Q: The target is a coil containing protein from unclassified Caudoviricetes.

Target sequence: MEITTNYTKAQLKLLINNPVVAQVAQMILCKLVDEANKGSKKPCASFWRQGENWITEEKLMESLELLLNVELIDSFSAGTLTVIVNVNLGE

Starting antibody Fv, with heavy (HC) and light (LC) chains each numbered sequentially: VH: EVQLVESGGGLVQPGGSLRLSCAASGFTFSNYQIHWVRQSPGKGLEWVARISTYINSGRYADSVKGRFTISADTSKNTAYLQMNSLRAEDTAIYYCSRGGYGGSKPFDYWGQGTLVTVSS VL: DIQMTQSPILLSASVGDRVTITCRASQDIIDVLAWYQQRTNGSPRLLIYSADNLQSGVPSRFSGSRSGTDFTLTISSLQPEDEADYYCQQHWDGLLTFGAGTKVEIK

Here is the predicted structure of the unmutated complex.
Amino acid sequence: MEITTNYTKAQLKLLINNPVVAQVAQMILCKLVDEANKGSKKPCASFWRQGENWITEEKLMESLELLLNVELIDSFSAGTLTVIVNVNLGE
Amino acid sequence: EVQLVESGGGLVQPGGSLRLSCAASGFTFSNYQIHWVRQSPGKGLEWVARISTYINSGRYADSVKGRFTISADTSKNTAYLQMNSLRAEDTAIYYCSRGGYGGSKPFDYWGQGTLVTVSS
Amino acid sequence: DIQMTQSPILLSASVGDRVTITCRASQDIIDVLAWYQQRTNGSPRLLIYSADNLQSGVPSRFSGSRSGTDFTLTISSLQPEDEADYYCQQHWDGLLTFGAGTKVEIK
Repeated sequence: MEITTNYTKAQLKLLINNPVVAQVAQMILCKLVDEANKGSKKPCASFWRQGENWITEEKLMESLELLLNVELIDSFSAGTLTVIVNVNLGE
Repeated sequence: EVQLVESGGGLVQPGGSLRLSCAASGFTFSNYQIHWVRQSPGKGLEWVARISTYINSGRYADSVKGRFTISADTSKNTAYLQMNSLRAEDTAIYYCSRGGYGGSKPFDYWGQGTLVTVSS
Repeated sequence: DIQMTQSPILLSASVGDRVTITCRASQDIIDVLAWYQQRTNGSPRLLIYSADNLQSGVPSRFSGSRSGTDFTLTISSLQPEDEADYYCQQHWDGLLTFGAGTKVEIK
């Protein structure tokens, strides 16, 4: 599976000016690729709700909100233990 | 303090055009998506379109693709819905609503609605 | 496309009754589902988001739950002001789909 992303200038500006948000976006991509390589037809990226070793819960949630508003992700679910991020990969 | 005010509704003949406005206040406009949702007798609520105001990018329901265009003017904190090639089934109350920022909470604020009637 | 099947279409109940409204999603949407209330001549009002989170300012008699792709809105003790139309709505796919609605009447 090949994932192609075309950034608008606004999306690129967000990522360049916000390294933490850019790292979250990169982790989402890596997790989606891993799920797709396992044969998933509708891969999702999941994170621990309390955060990861490299990001607090607060920064993770803020980053997901910004990514959602610029349409780099389509939605996310914030469960008690995990956060599940949805990105509609191209047709 | 958050307010959304729709305007521009009215009576129009089939095949005609109409432009709706959604004037927003009380929040940072570029941080939120603006959606249009319509309500007709017998169909209930139907999502129509949304715009990401930060990137000025719109998405549309299949029922309106190619006929409706959503846009925003961030200097005026206003979103617009240009409706072309109107059909009788487009008759509805059109609401604008705020969504997106806050992730898990779509449509936390709604306007009062503006009536669009498509009739001969 | 994700479809939301809402039932019942019409519900008639007495003040004090427990009322349950159900939505079923045509595919997995995790918990990305909201419930709205619309009183006669009013705009929709958000009640529940993320399947079971109560919106600020909404009475605690309202609650939501999820079992797989089945979602439930419950009013634990119906009040006169709860007479309204109720809608579920998903946004997991970034496109938004509403259920057909449930009219709740006080008899």

All structures and binding outcomes here are computational estimates, not measurements.

What happens with HC S52R and HC I55L together?

A: Predicted affinity is lower. HC S52 hydrogen-bonds to the backbone of target N69 and rests against E71, while HC I55 lies against target A10 and V70. The variant cannot be placed reliably on the target. A long arginine may crowd the serine's niche, but either replacement could be responsible.

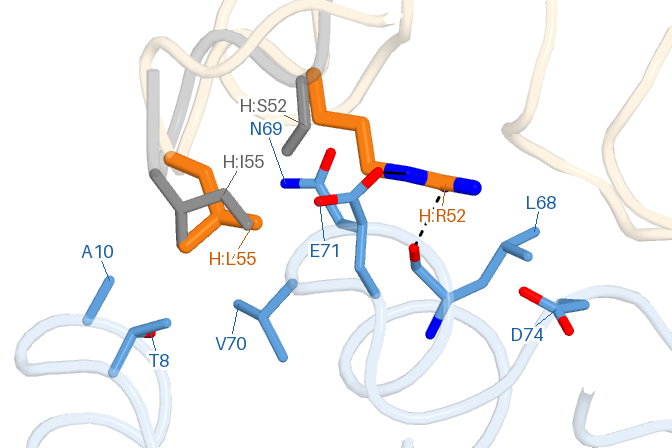
HC S52R and HC I55L near target A10, N69, V70 and E71, with old side chains gray, new ones orange and target residues blue. Dashes in these pictures mark polar contacts in a single prediction; the description keeps to bonds found in a majority of the models.

Q: What about HC R59Q?

A: Computed binding goes down. HC R59, in CDR-H2, forms a salt bridge with target E71. Neutral glutamine cannot keep that charge pairing, a likely reason for the loss, though its own contacts are uncertain.

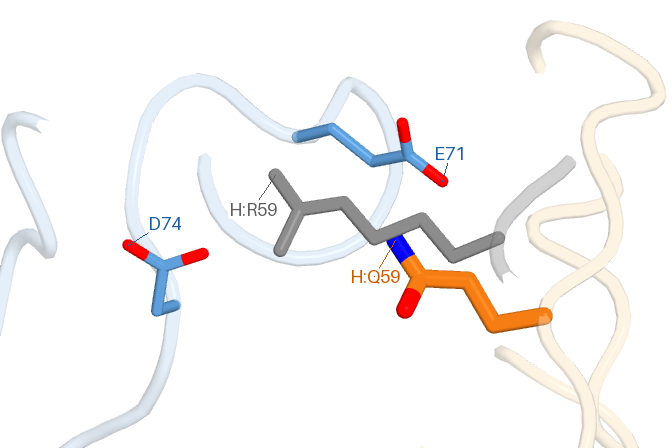
HC R59Q beside target E71 and D74.

Q: How does LC W92F fare?

A: It is a predicted loss. LC W92, in CDR-L3, lies against target C44, F76, I84 and N86, and its backbone hydrogen-bonds to S75 and N86. No dependable pose emerges with phenylalanine, whose smaller ring may cover this patch less well.

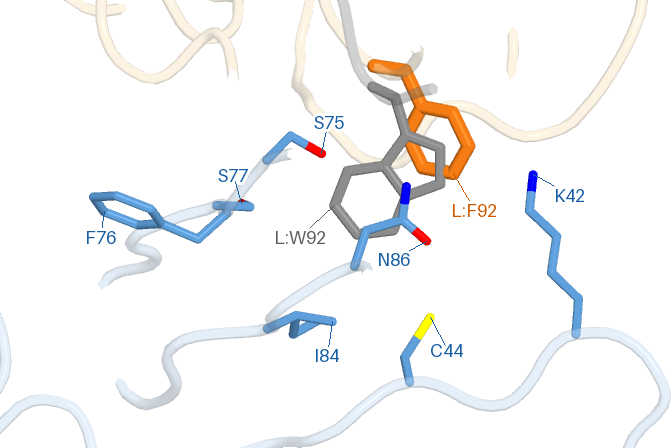
LC W92F, overlaid on the earlier pose, among target C44, F76, I84 and N86.

Q: And HC R59Q combined with LC D31E?

A: The pair is computed to be unfavorable, so the starting design remains the running best. It removes the charge paired with target E71 and lengthens the CDR-L1 aspartate that hydrogen-bonds to target S77. The new contacts are unclear, and since HC R59Q loses on its own, LC D31E cannot be judged separately.

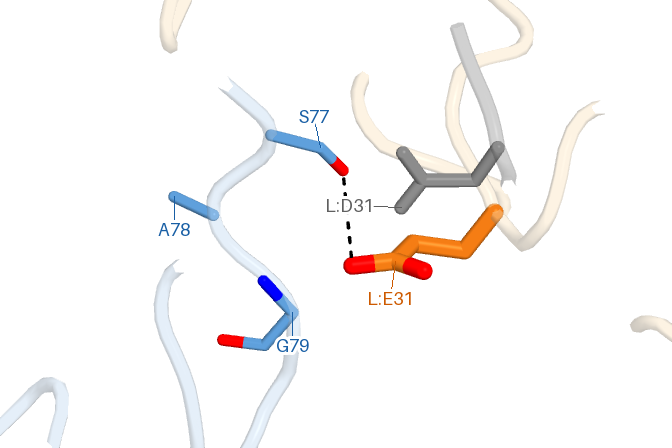
LC D31E near target S77, A78 and G79.

Q: What does HC Y101H do?

A: Predicted affinity is higher, and this variant becomes the running best. The CDR-H3 tyrosine leans against target E65, whereas histidine hydrogen-bonds to it. HC Q33 also gains a hydrogen bond to target E71. A compact hydrogen-bond donor plausibly suits the acidic E65 better than a larger ring does.

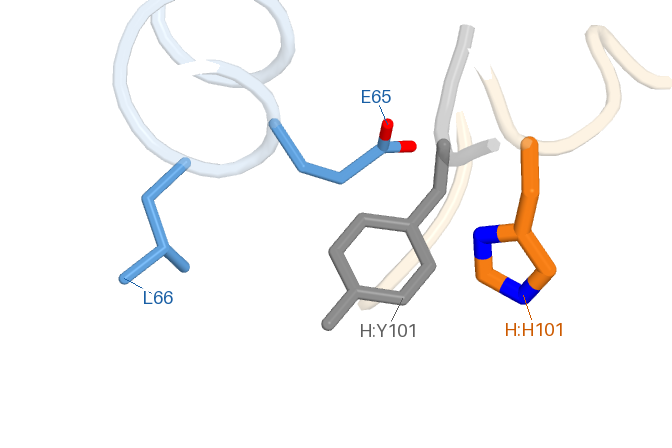
HC Y101H beside target E65 and L66.

Q: What comes of HC G100V with LC W92F?

A: A large predicted loss. HC G100, in CDR-H3, only grazes target E65, while LC W92 covers target C44, I84 and N86. The variant has no trustworthy placement. Valine might restrict the loop, adding to the cost of losing tryptophan, but its share is not isolated.

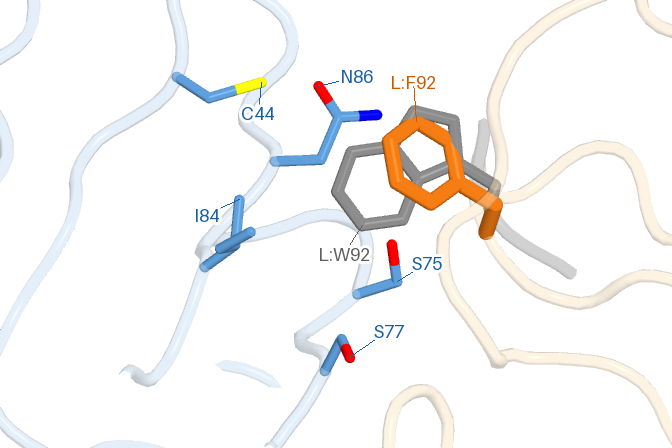
LC W92F, overlaid on the earlier pose, near target C44, I84 and N86.

Q: How about LC V32F?

A: Computed binding goes up, and the replacement joins HC Y101H in the running best. The CDR-L1 valine scarcely reaches target F76 and S77. Phenylalanine settles against S75, F76, S77, I84 and N86, apparently filling spare room over these target strands.

The pose also shifts. HC N31, HC Y32 and HC Q33 now meet target L66, E65 and L68, respectively. HC Q33 loses its hydrogen bond to target E71, HC S52 loses its bond to the N69 backbone, and HC I55 leaves A10. The benefit may therefore extend beyond the ring itself.

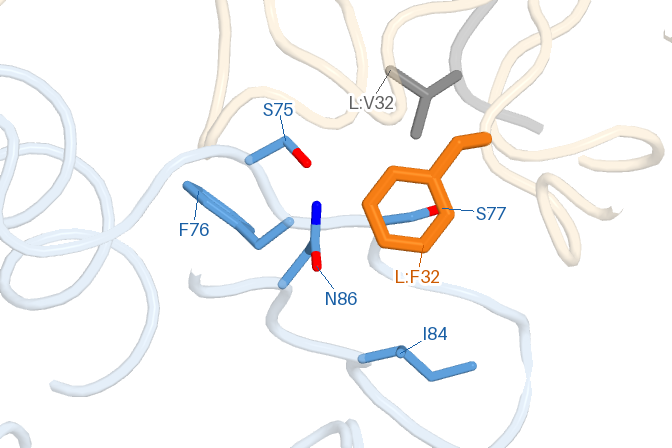
LC V32F among target S75, F76, S77, I84 and N86.

Q: What follows from HC Q33L and HC Y54F?

A: Predicted affinity is much lower. HC Q33, in CDR-H1, touches target L68 and N69 and hydrogen-bonds to the L68 backbone; leucine retains only the packing against L68. HC Y54, in CDR-H2, contacts target L14, N69 and V70; phenylalanine retains only V70. Neighbors gain hydrogen bonds to target N69 but lose contacts with E65, L66 and E71. The amide, the hydroxyl or both seem to matter.

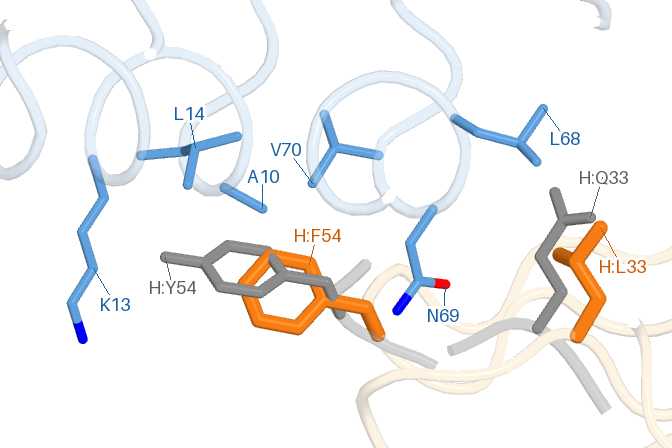
HC Q33L and HC Y54F near target L14, L68, N69 and V70.

Q: And HC G100V with LC W92F, now that LC F32 is present?

A: Computed binding again goes down sharply, with no reliable pose. In the running best, HC G100 still skims target E65, and LC W92 rests on target C44 and N86. The added ring at LC F32 does not rescue the pair.

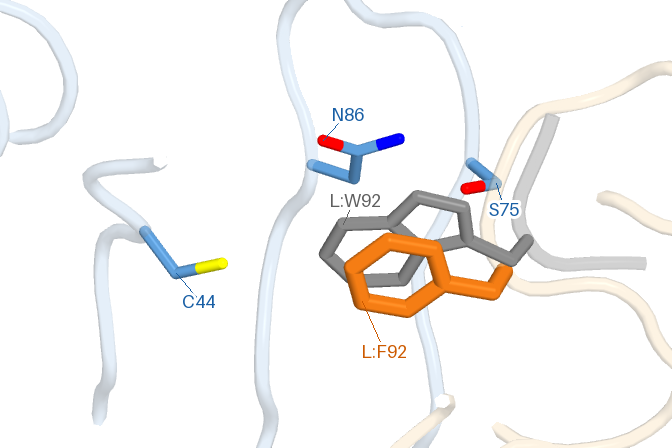
LC W92F, overlaid on the earlier pose, beside target C44, S75 and N86.

Q: What does HC G102A change?

A: Predicted affinity is about the same, so glycine stays. This CDR-H3 residue brushes target E65 and F76, and alanine makes no consistent contact. A hydrogen bond from the LC D31 backbone to target S77 disappears without evident cost.

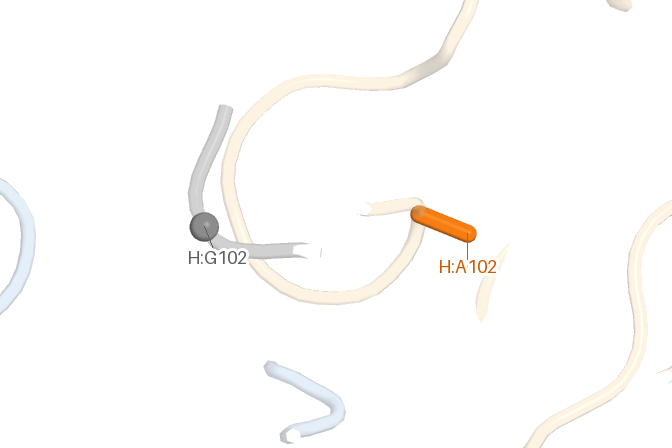
HC G102A, with the old binder overlaid on the new pose and no target residue close enough to draw.

Q: What about HC I55E with LC N53S?

A: They are computed to be strongly unfavorable. HC I55 sits against target V70 and E71; glutamate instead hydrogen-bonds to T8 and touches A10. Nearby, HC S52 trades its contacts with target E71 for hydrogen bonds to N69, and HC Q33 loses its packing against L68. In CDR-L2, LC N53 and its replacement both merely skirt target A78, G79 and T80. The heavy-chain rearrangement looks the likelier cause, though neither replacement appears alone.

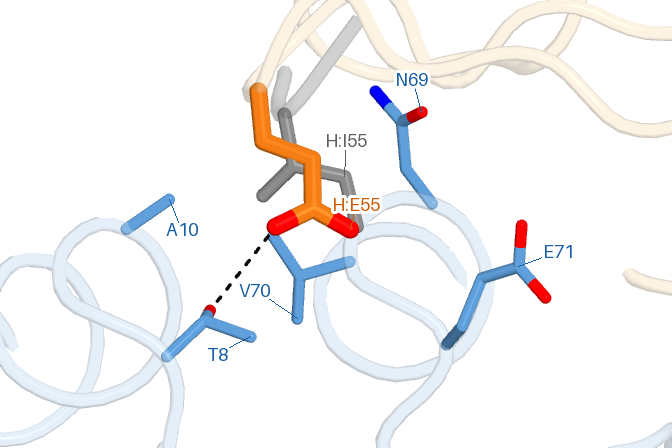
HC I55E near target T8, A10, V70 and E71.

Q: How do HC S52R and HC G102S fare?

A: They bring a large predicted loss. HC S52 nestles against target N69 and E71 and hydrogen-bonds to E71, while HC G102 makes only glancing contact. The variant's pose is uncertain. Both variants containing HC S52R lose, which fits crowding by arginine without proving it.

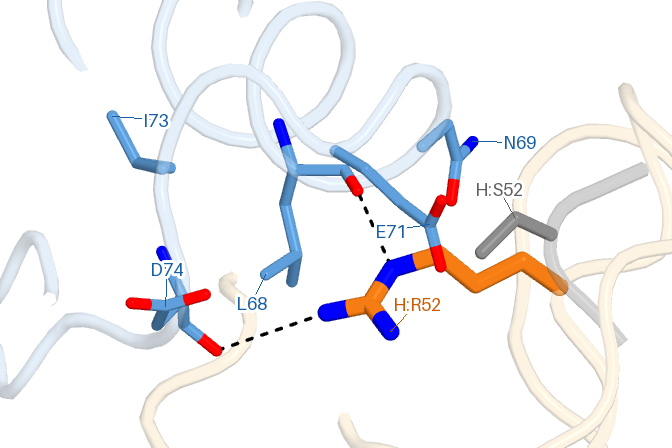
HC S52R near target L68, N69, E71 and D74.

Q: And LC W92F alone on this running best?

A: Predicted affinity is far lower, and no convincing pose remains. LC W92 contacts target C44 and N86, with backbone hydrogen bonds to S75 and N86. Phenylalanine has the same backbone, so the larger indole may both cover the patch and position those bonds. This replacement suffices for a large loss without HC G100V.

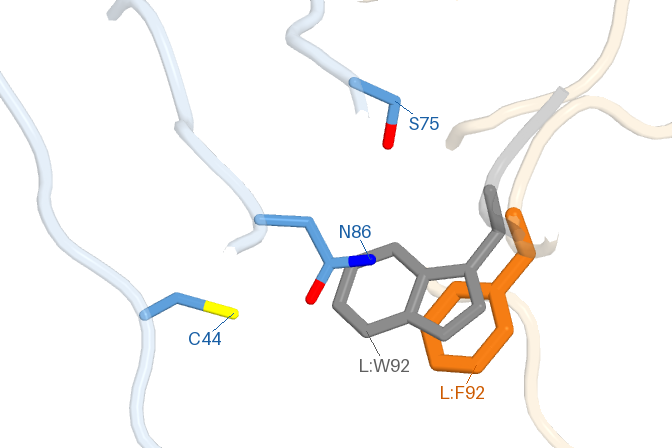
LC W92F, overlaid on the earlier pose, with target C44, S75 and N86.

Q: What happens with HC S30T and HC I51F?

A: Computed binding goes down. In CDR-H1, threonine preserves the backbone hydrogen bond to target N69. HC I51 hardly reaches N69, and phenylalanine has no stable target contact. Elsewhere, HC N31 and HC Q33 lose packing against target L66 and L68, and HC S57 loses its hydrogen bond to E71, suggesting an indirect disturbance of the loops.

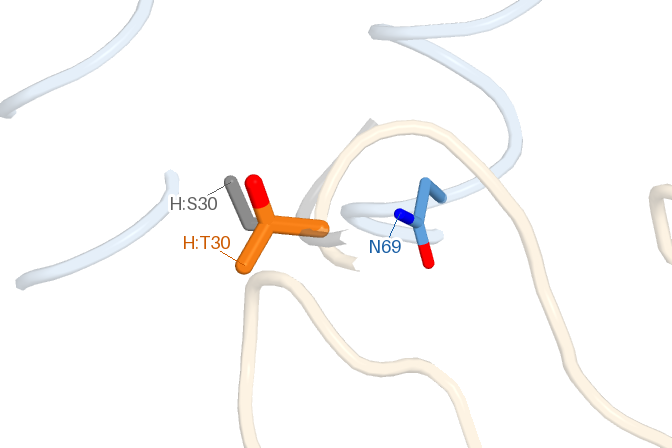
HC S30T beside target N69.

Q: How about HC T53N with LC D31E?

A: The combination is computed to be very unfavorable. HC T53 hydrogen-bonds to target N69 through both backbone and side chain, and LC D31 does likewise with target S77. Longer side chains could spoil either geometry, but without a credible pose the cause stays open.

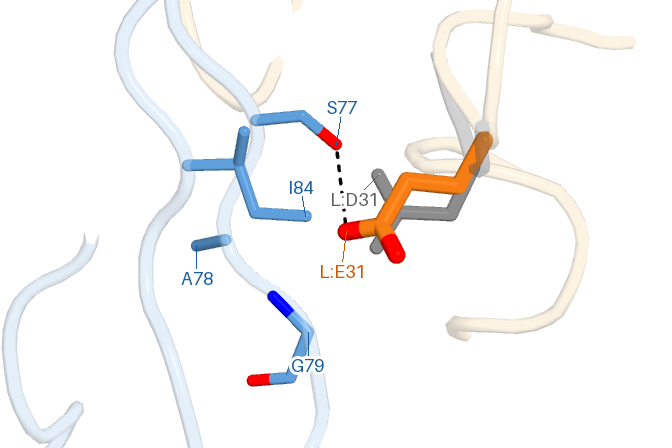
LC D31E near target S77, A78, G79 and I84.

Q: What do HC P106G and LC N53S do?

A: They give a predicted gain, and both enter the running best. Neither HC P106 nor its replacement contacts the target consistently. LC S53 keeps faint contact with target A78, G79 and T80 but no longer reaches R49. These contacts do not explain the gain. Glycine might let CDR-H3 relax, but neither replacement can take sole credit.

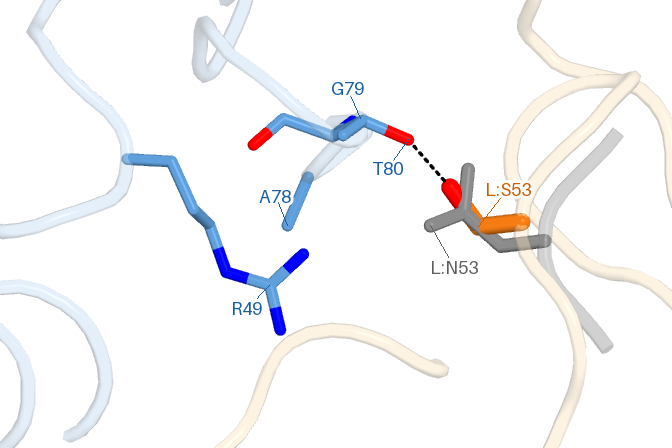
LC N53S near target R49, A78, G79 and T80.

Q: Which design is best overall?

A: The one carrying HC Y101H, HC P106G, LC V32F and LC N53S. Its predicted affinity is much higher than the starting design's, with moderate confidence in the modelled interface.

Its sequence: VH: EVQLVESGGGLVQPGGSLRLSCAASGFTFSNYQIHWVRQSPGKGLEWVARISTYINSGRYADSVKGRFTISADTSKNTAYLQMNSLRAEDTAIYYCSRGGHGGSKGFDYWGQGTLVTVSS VL: DIQMTQSPILLSASVGDRVTITCRASQDIIDFLAWYQQRTNGSPRLLIYSADSLQSGVPSRFSGSRSGTDFTLTISSLQPEDEADYYCQQHWDGLLTFGAGTKVEIK

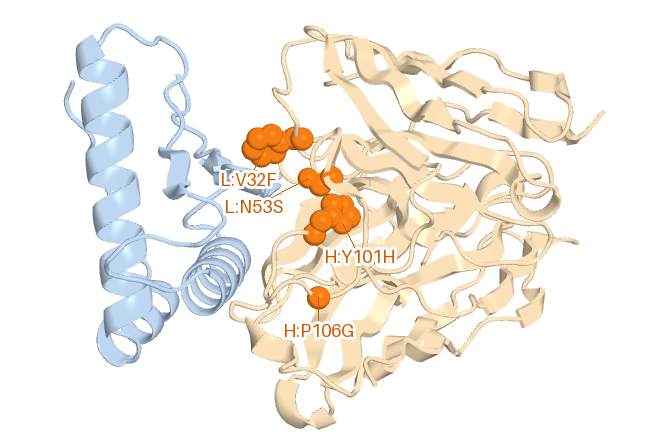
The final complex, with the target pale blue, the binder pale orange and the side chains that differ from the start as orange spheres.

Q: What does this target want from a binder?

A: The predictions favor two kinds of surface. Over the target strands bearing S75 to S77, I84 and N86, they favor large aromatics, LC F32 and LC W92, with LC D31 hydrogen-bonding to S77 alongside.

Around target E65 to E71, they favor well-placed polar groups, most clearly histidine at HC 101. Paired replacements suggest keeping HC Q33 and HC Y54, the small hydroxyl side chains of HC S52 and HC T53, and hydrophobic HC I55. HC R50 supplies a salt bridge to target E71. HC R59 is preferred over glutamine in the starting design, although its bridge is absent from the final interface. HC G106 and LC S53 are supported only as a pair.

The clearest thing to avoid is shrinking LC W92 to phenylalanine. More tentatively, the predictions disfavor lengthening the short hydrogen-bonding side chains, stripping polar groups near target L68 and N69, or placing an acid near target V70 and E71.